The target was a protein annotated as a transcription activator and effector binding protein, represented by this sequence, which may be a single domain of it: MPRVSNIELLRKREQPTISIRTRAKVEDLPMLIGEGYGRMADYLKELGELLSDVPYVAYHNMDMQDLDVEMGFPVSKILPEKGKIQSGSIPESNVVFCMHRGAYGEMASTYEEMADWIEKNGLTPAGTVYEYYYNGPEYPESELLTMIVMPLL

The starting design was a minibinder of 67 residues: SKSLIEFKIVISTVLRYIYPKLRRSGMSPEDAKKIVKKVFKKLEKALEEGDEEAVEKLIKEVMEEFD

Structure prediction before any mutation:
């Protein structure tokens, strides 16, 4: 089964980040994210910081021709901004989350389970969706581990 | 619609998986982008037709081709 955790409700505390937020067509996003993660990793190294957590992507809307997308790294403290790299946070909120293990192409069933769970419990999603990537494409797709987080209103 | 939103996210994530695989195989950025764009157009067409089963099947075929 691709979902490897319970679907859970959690109060998630504010998390400082560095990020790049941009508008993009979905077909351009692979190159933009690769470049963006590279820039942010170089910046953290320049500051003498370590990557202390996993990279994420936040989808703030679902218009594939004009995605409002944020790519970022959680950080342990507020850092200075540099160019496109913003210093900000993931706000404190109630969230629904679970873990997905397996190919990204199999994630639709996990998203459907989360959406059904939210509806069944009378909850309202805020509209942003976060994906946290615990490992990358150098791993076999059967071993990819992704946390999906849906903030609530 | 709710079901279409989930597939949009999945399509975005799938395209982001394919591109690094093509680059690691030695393909130029320009050629890899062309392939990503062709894959997206197929998935977009299936999504516009609204057949969730067809979209899911096509996503699986894409993942198998590029695994």
């Amino acid at each position: 089964m691709p979902r490897v955790s319970n679907i859970e409700l959690l109060r998630k505390r504010e998390q400082p980040t560095i990020s790049i937020r941009t508008r993009a067509k979905v077909e351009d996003l692979p190159m933009l994210i690769g470049e963006g993660y590279g820039r942010m990793a170089d910046y953290l190294k320049e500051l003498g910081e370590l990557l202390s957590d996993v990279p994420y992507v936040a989808y703030h809307n679902m218009d594939m021709q004009d995605l409002d997308v944020e790519m970022g790294f959680p950080v342990s403290k507020i850092l200075p901004e540099k160019g496109k790299i913003q210093s900000g946070s993931i706000p404190e909120s109630n969230v629904v989350f679970c873990m997905h293990r397996g190919a990204y192409g199999e994630m639709a069933s996990t998203y459907e389970e989360m959406a059904d769970w939210i509806e069944k419990n009378g909850l309202t999603p805020a509209g942003t969706v976060y994906e946290y990537y615990y490992n990358g494409p150098e791993y076999p797709e059967s071993e990819l581990l992704t946390m999906i987080v849906m903030p609530l209103l | 619609s709710k079901s279409l939103i989930e597939f949009k996210i999945v399509i975005s994530t799938v395209l982001r998986y394919i591109y690094p695989k093509l680059r690691r195989s030695g393909m130029s950025p320009e050629d890899a982008k062309k392939i990503v764009k062709k894959v997206f157009k197929k998935l977009e067409k299936a999504l516009e037709e609204g057949d969730e089963e067809a979209v899911e099947k096509l996503i699986k075929e894409v993942m198998e081709e590029f695994d």

The binder's first helix lay across a surface formed by the target's Tyr59, Met62, Tyr104, Tyr111 and Tyr133. Its second helix met the target around Val26 and Met31, and its third approached the target's Gly105. All structures and outcomes described here were computed, and none was measured in an experiment.

The first round put serine in place of the binder's Ile9, which rested against the target's Tyr59, Met62, Tyr111 and Val129, and lysine in place of Met63, which grazed the target near Gly105. Predicted binding was greatly reduced, and no reliable pose emerged. A small polar serine probably left a hydrophobic pocket unfilled, although the lysine may have contributed.

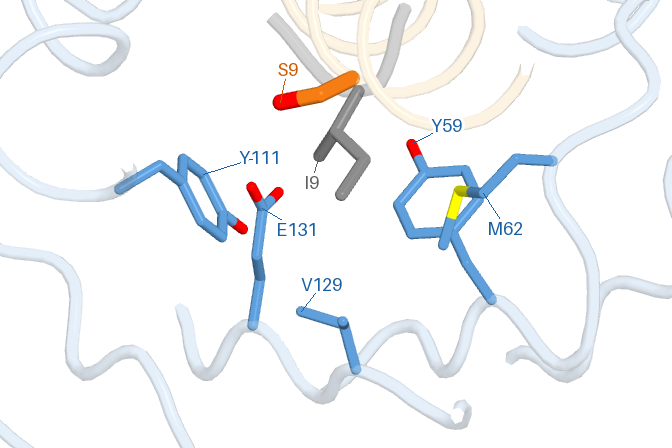
Serine in place of Ile9, overlaid on the earlier pose near target Tyr59, Met62 and Tyr111, with the old side chain gray, the new one orange and target residues blue. The close-ups each come from a single predicted structure, whose polar contacts are dashed; the description keeps to bonds found in a majority of the models.

Next came glutamine in place of Tyr19, alanine in place of Arg24 and aspartate in place of Glu44. The tyrosine had covered the target's Pro30 and Met31, while the arginine and glutamate hydrogen-bonded to its Pro137 backbone and Gln65, respectively. The variant scored below the starting design and could not be placed with confidence. Each smaller side chain may have fallen short of its former partner.

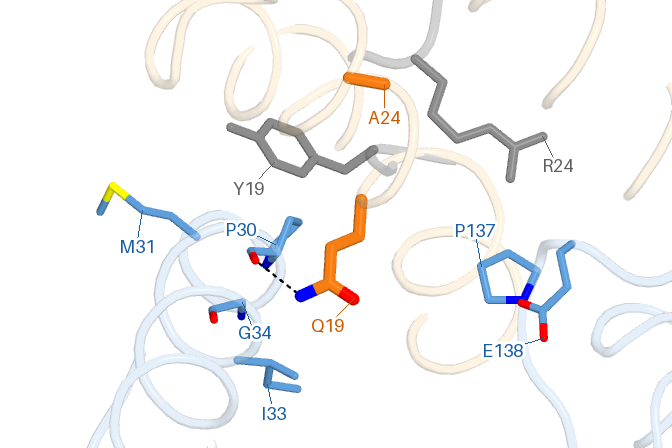
Glutamine in place of Tyr19 and alanine in place of Arg24, with target Pro30, Met31 and Pro137.

The third round tried histidine in place of Ile9 in its pocket, tryptophan in place of Ser12, which hydrogen-bonded to the target's Tyr59, and leucine in place of Val14, which touched the target's Tyr104. This was a poorer predicted binder, again with an uncertain pose. Crowding by the tryptophan or burial of the polar histidine could explain it.

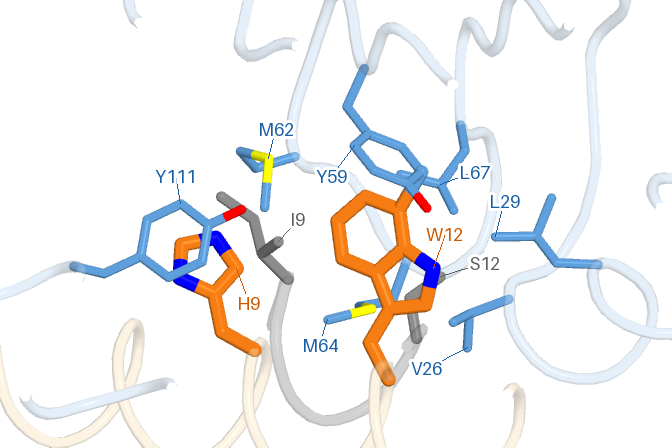
Tryptophan in place of Ser12 and histidine in place of Ile9, near target Tyr59, Met62 and Met64.

Tryptophan was then introduced in place of both Arg24, bonded to the target's Pro137 backbone, and Phe40, which lay on the target's Val26, Glu27 and Met64. The design came out far ahead in the prediction and became the current lead. Trp24 settled against the target's Glu138, while Trp40 kept the old packing and added a hydrogen bond to Glu27. An indole offers both a broad face and a hydrogen-bond donor, which plausibly suited this partly polar patch, but the two swaps were not separated.

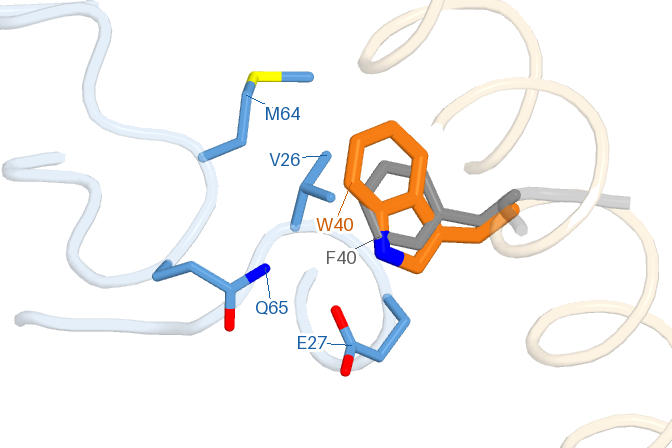
Tryptophan in place of Phe40, with target Val26, Glu27 and Met64.

The fifth round put aspartate in place of Glu6, beside the target's Tyr111, and alanine in place of Val10, which nestled among the target's Gly105, Met107, Ala108 and Tyr111. It scored far below the current lead. Asp6 still reached Tyr111, but Ala10 only skimmed the surface, suggesting that the loss of valine's methyl groups left a gap.

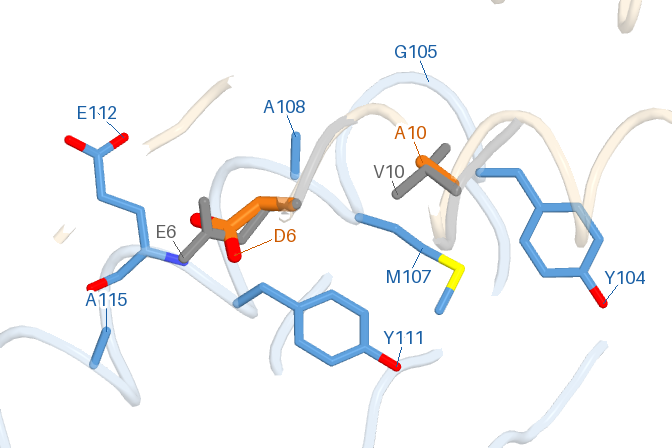
Alanine in place of Val10 and aspartate in place of Glu6, with target Met107, Ala108 and Tyr111.

The following variant carried tyrosine in place of the pocket residue Ile9, tryptophan in place of Arg16 and leucine in place of Ile59, which touched the target's Gly105. Arg16 had stretched along the target's Pro30 and Ile33 and hydrogen-bonded to its Tyr59 and Tyr133. Predicted binding fell sharply, leaving no dependable pose. A rigid indole may not have fitted where the flexible arginine had run.

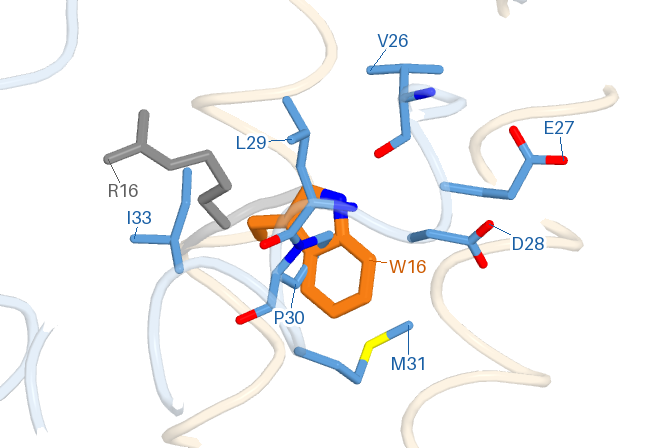
Tryptophan in place of Arg16, overlaid on the earlier pose near target Leu29, Pro30 and Ile33.

The seventh round placed methionine in place of Ile11, which contacted the target's Met64, and glutamine in place of Lys21, which hydrogen-bonded to the target's Pro137 backbone. The pair was predicted to weaken binding severely. With no trustworthy pose to inspect, the reason for so large an effect from modest swaps remained unclear.

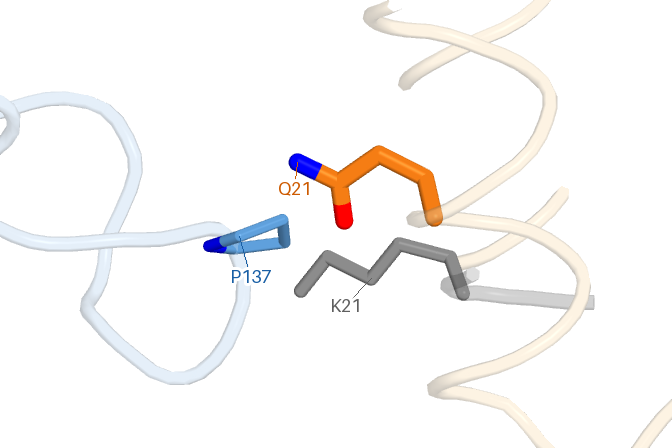
Glutamine in place of Lys21, overlaid on the earlier pose beside target Pro137.

Tyrosine in place of Ile9 was tried again, now with glutamate in place of Lys2, which formed salt bridges with the target's Asp116 and Glu119. This design scored above the current lead and replaced it. Glu2 made no lasting contact, while Tyr9 occupied the same pocket as the isoleucine. Its ring probably filled that aromatic, hydrophobic site more fully, which pointed to the accompanying swaps as the difficulty in the sixth round.

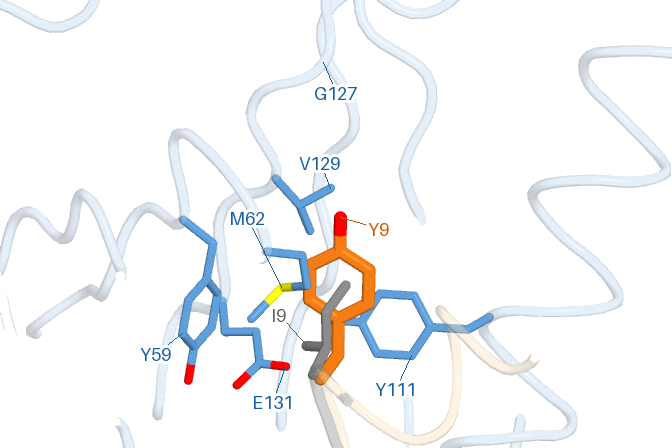
Tyrosine in place of Ile9, among target Tyr59, Met62, Tyr111 and Val129.

The ninth round restored lysine in place of the detached Glu2 and put glutamine in place of both Pro20, against the target's Pro137, and Met63, against its Gly105. Predicted binding was improved, and all three swaps were carried forward. Lys2 found no stable partner in this model and Gln20 stayed on Pro137, while Gln63 touched the target's Ala103 and hydrogen-bonded to the Gly105 backbone. That bond may have helped, as may removing a proline from the first helix.

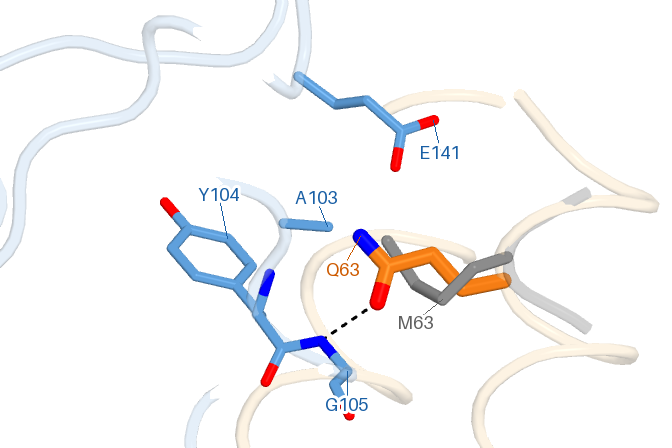
Glutamine in place of Met63, with target Ala103, Tyr104 and Gly105.

Then came methionine in place of Ile5, which lay on the target's Met62, phenylalanine in place of Tyr9 in the pocket, and arginine in place of Lys37, which brushed the target's Glu27. The result was a much poorer predicted binder. Met5 moved to the target's Met64, Arg37 met its Met31, and Phe9 left Tyr111 and Val129 for Val26 and Met64. The binder had apparently shifted, though no single swap could be held responsible.

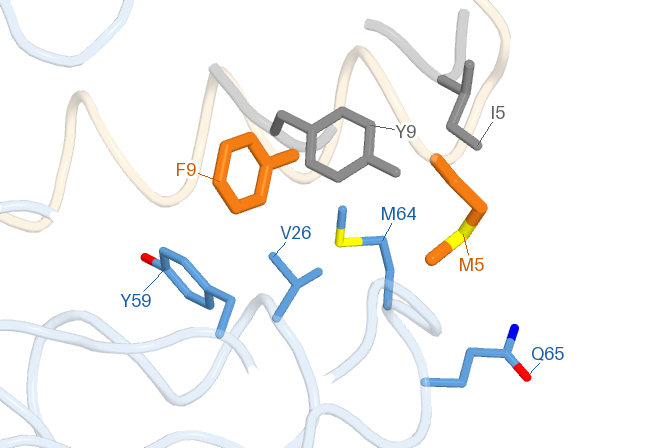
Phenylalanine in place of Tyr9 and methionine in place of Ile5, with the old binder overlaid on the new pose near target Val26, Tyr59 and Met64.

The eleventh round used leucine in place of Glu6, which touched the target's Tyr111 and Glu112, and isoleucine in place of Val10, seated on its Gly105, Met107 and Ala108. It came out behind in the prediction. Both new residues kept the old contacts, and Ile10 also reached Tyr111, so the contacts gave no clear explanation. The extra bulk may have fitted poorly against the target's helix.

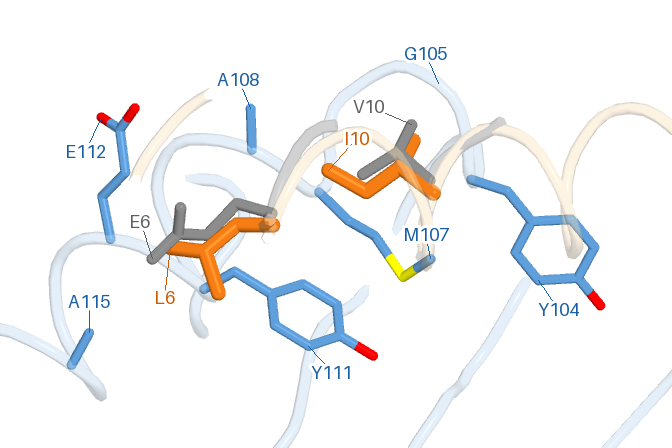
Isoleucine in place of Val10 and leucine in place of Glu6, with target Ala108, Tyr111 and Glu112.

Methionine in place of Tyr19, over the target's Pro30 and Met31, was next paired with tyrosine in place of Gln63, bonded to the target's Gly105 backbone. The variant scored far below the current lead and had no credible pose. It had given up a flat ring at one site and a slender amide at the other, and either loss could have mattered.

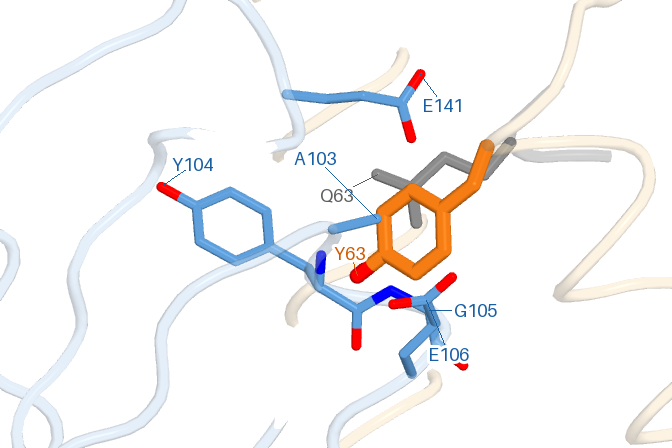
Tyrosine in place of Gln63, overlaid on the earlier pose near target Ala103, Gly105 and Glu106.

The thirteenth round introduced glutamine in place of Lys33, tyrosine in place of Glu44 and glutamine in place of Asp67. These had, in order, formed a salt bridge with the target's Asp28, hydrogen-bonded to its Gln65 and sat near the like charge of its Glu141. Predicted binding was reduced. Gln33 hydrogen-bonded to Asp28 and the target's Glu27 backbone, while Tyr44 and Gln67 scarcely reached the target. Losing the salt bridge and the Gln65 bond perhaps outweighed any relief of repulsion.

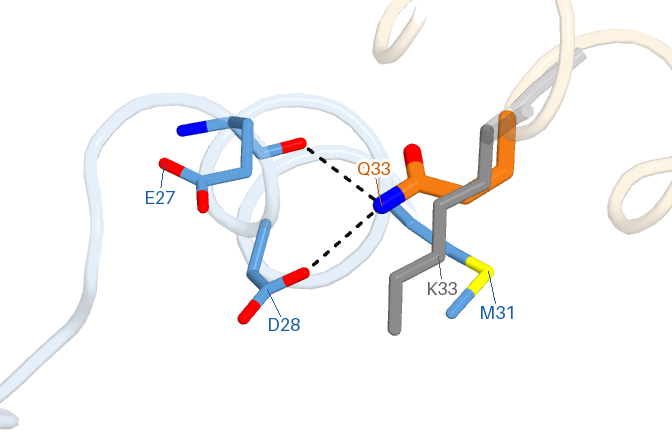
Glutamine in place of Lys33, with target Glu27, Asp28 and Met31.

Isoleucine in place of Val10, near the target's Gly105, returned with tyrosine in place of both Thr13 and Trp24. The threonine had touched the target's Tyr104 and Met107 and hydrogen-bonded to its Glu131, and the tryptophan had grazed its Glu138. The design came out far behind in the prediction. Tyr24 rested on the target's Pro137 and Glu138, and Tyr13 traded Glu131 for a bond to Thr146. Both Ile10 and the binder's Gln63 lost their hold on Gly105, suggesting that the larger side chains had pushed the binder off that loop.

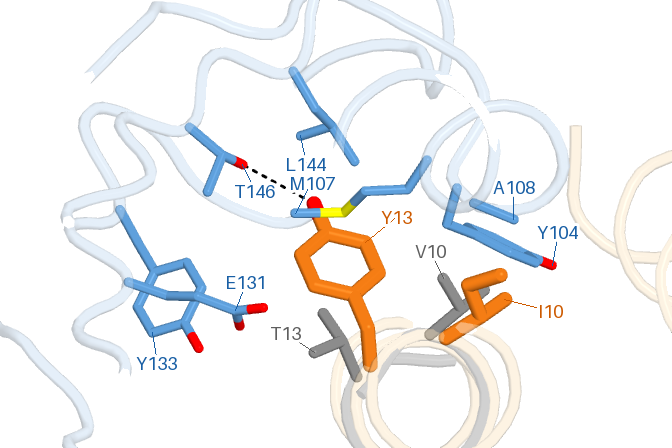
Tyrosine in place of Thr13 and isoleucine in place of Val10, with target Tyr104, Met107, Glu131 and Thr146.

The fifteenth round put alanine in place of Glu6, beside the target's Tyr111 and Glu112, leucine in place of Val14, on its Tyr104, and tyrosine in place of Phe66, which had no regular target contact. This better predicted binder became the current lead. Ala6 fitted against the target's Ala108 and Tyr111, Leu14 touched only lightly, and Tyr66 remained clear. The binder's Ser3 now bonded to Glu112 and its Lys2 paired with Asp116. A small, uncharged residue at position 6 may have eased the approach to this acidic helix.

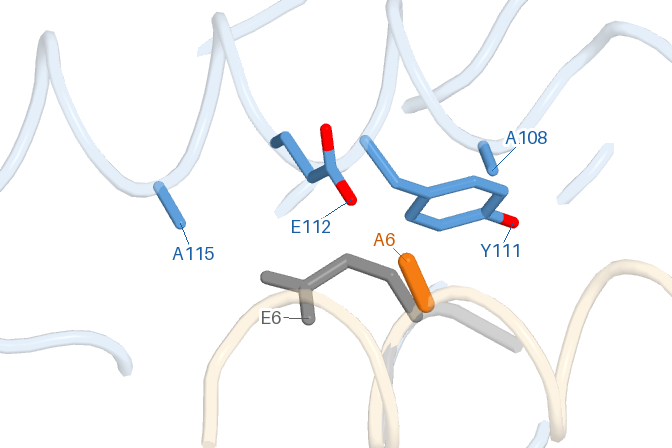
Alanine in place of Glu6, with target Ala108, Tyr111 and Glu112.

The next swaps were alanine in place of Ser12, bonded to the target's Tyr59, arginine in place of Tyr17, which lay on its Tyr104, Pro137, Glu141 and Leu144, and serine in place of Asp67, also near Glu141. Predicted binding was essentially unchanged, and the current lead stayed. Ala12 kept the packing without the bond, and Ser67 made little contact. Arg17 formed a salt bridge with Glu141 and bonded to the backbone of the target's Pro137 and Tyr139, perhaps offsetting the lost ring.

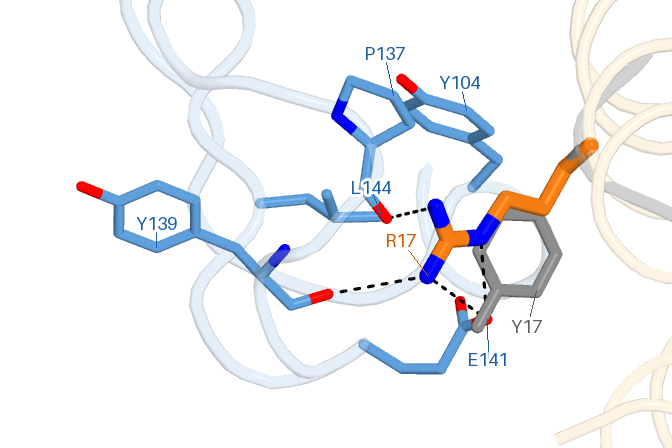
Arginine in place of Tyr17, with target Tyr104, Pro137, Tyr139 and Glu141.

The seventeenth round tried phenylalanine in place of both the pocket residue Tyr9 and Trp24, on the target's Glu138, with asparagine in place of Arg16, along its Pro30, Ile33 and Tyr133. It scored about level with the current lead, which was retained. Phe9 held the same pocket contacts, Asn16 kept only Pro30, and Phe24 just brushed Glu138. Neither the hydroxyl of Tyr9 nor the length of Arg16 appeared essential.

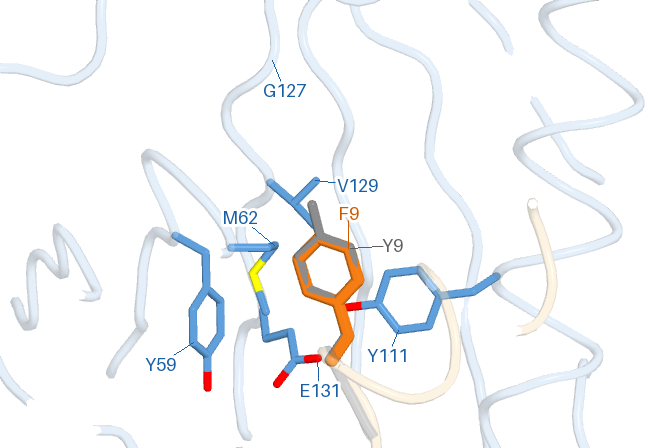
Phenylalanine in place of Tyr9, among target Tyr59, Met62, Tyr111 and Val129.

Alanine in place of Ser12, at the target's Tyr59, and arginine in place of Tyr17, by its Tyr104 and Pro137, were then repeated with Asp67 left alone. The variant came out roughly even in the prediction and was not adopted. Arg17 again bonded to the target's backbone and Glu141. Comparison with the sixteenth round implied that the charge of Asp67 mattered little in this setting.

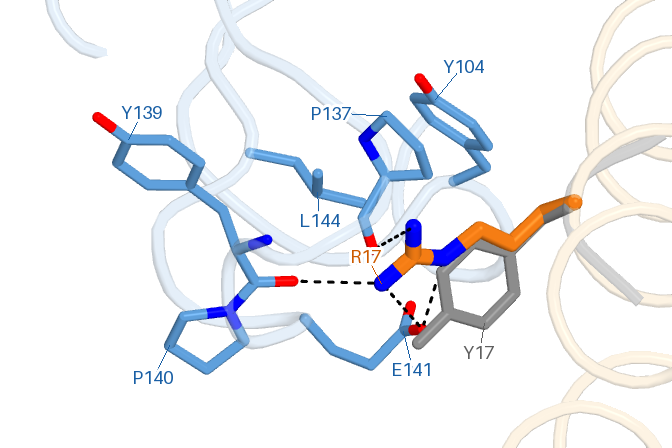
Arginine in place of Tyr17, beside target Pro137, Tyr139, Glu141 and Leu144.

The nineteenth round combined phenylalanine in place of Tyr9 in the pocket, arginine in place of Tyr19, on the target's Pro30 and Met31, and proline in place of Gln63, bonded to its Gly105 and Glu106. The swaps were predicted to weaken binding greatly, and the pose was unresolved. Since Phe9 had been tolerated before, the likelier causes were a charge on a hydrophobic patch and a proline that could disrupt the third helix and donate no hydrogen bond.

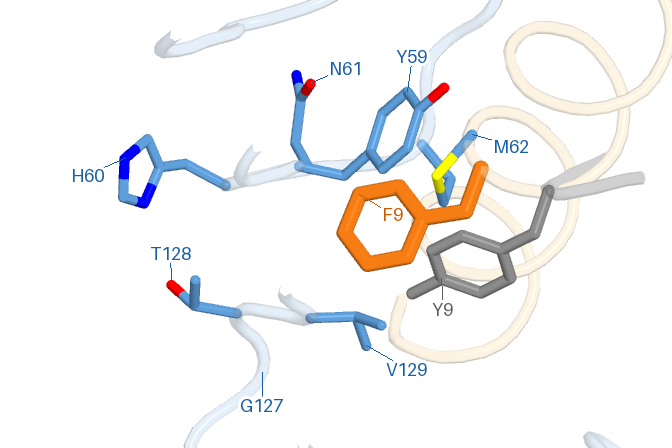
Phenylalanine in place of Tyr9, overlaid on the earlier pose near target Tyr59, Met62 and Val129.

The best design overall came from the fifteenth round and carried Ala6, Tyr9, Leu14, Gln20, Trp24, Trp40, Gln63 and Tyr66. It had a confidently modelled interface and scored far above the starting design: SKSLIAFKYVISTLLRYIYQKLRWSGMSPEDAKKIVKKVWKKLEKALEEGDEEAVEKLIKEVQEEYD

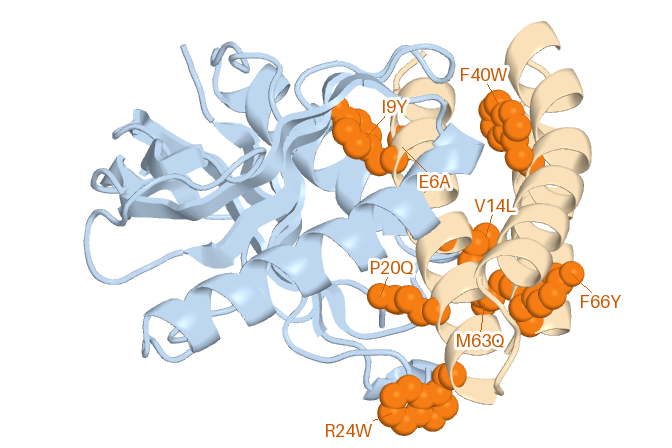
The final complex, with the target pale blue, the binder pale orange and side chains that differ from the start as orange spheres.

The predictions favored an interface carried by the binder's first helix, with an aromatic ring at position 9 in the target's Tyr59, Met62, Tyr111 and Val129 pocket. Along the target's Tyr104 to Tyr111 stretch they favored compact side chains: alanine at 6, valine at 10, and threonine at 13 bonding to Glu131. Further out, they favored tyrosine at 19 over the target's Pro30 and Met31, tryptophan at 40 by its Glu27, and glutamine at 63 against its Gly105 backbone. The best model also paired the binder's Lys2 and Lys33 with acidic target residues, while positions 16, 17, 24 and 67 tolerated some alternatives.

The predictions disfavored designs with serine or histidine at 9, a smaller or larger residue at 10, bulky rings at 12, 13, 16 or 63, or any of the tested replacements for Tyr19. Because swaps always came in groups, these preferences remain inferences about computed binding.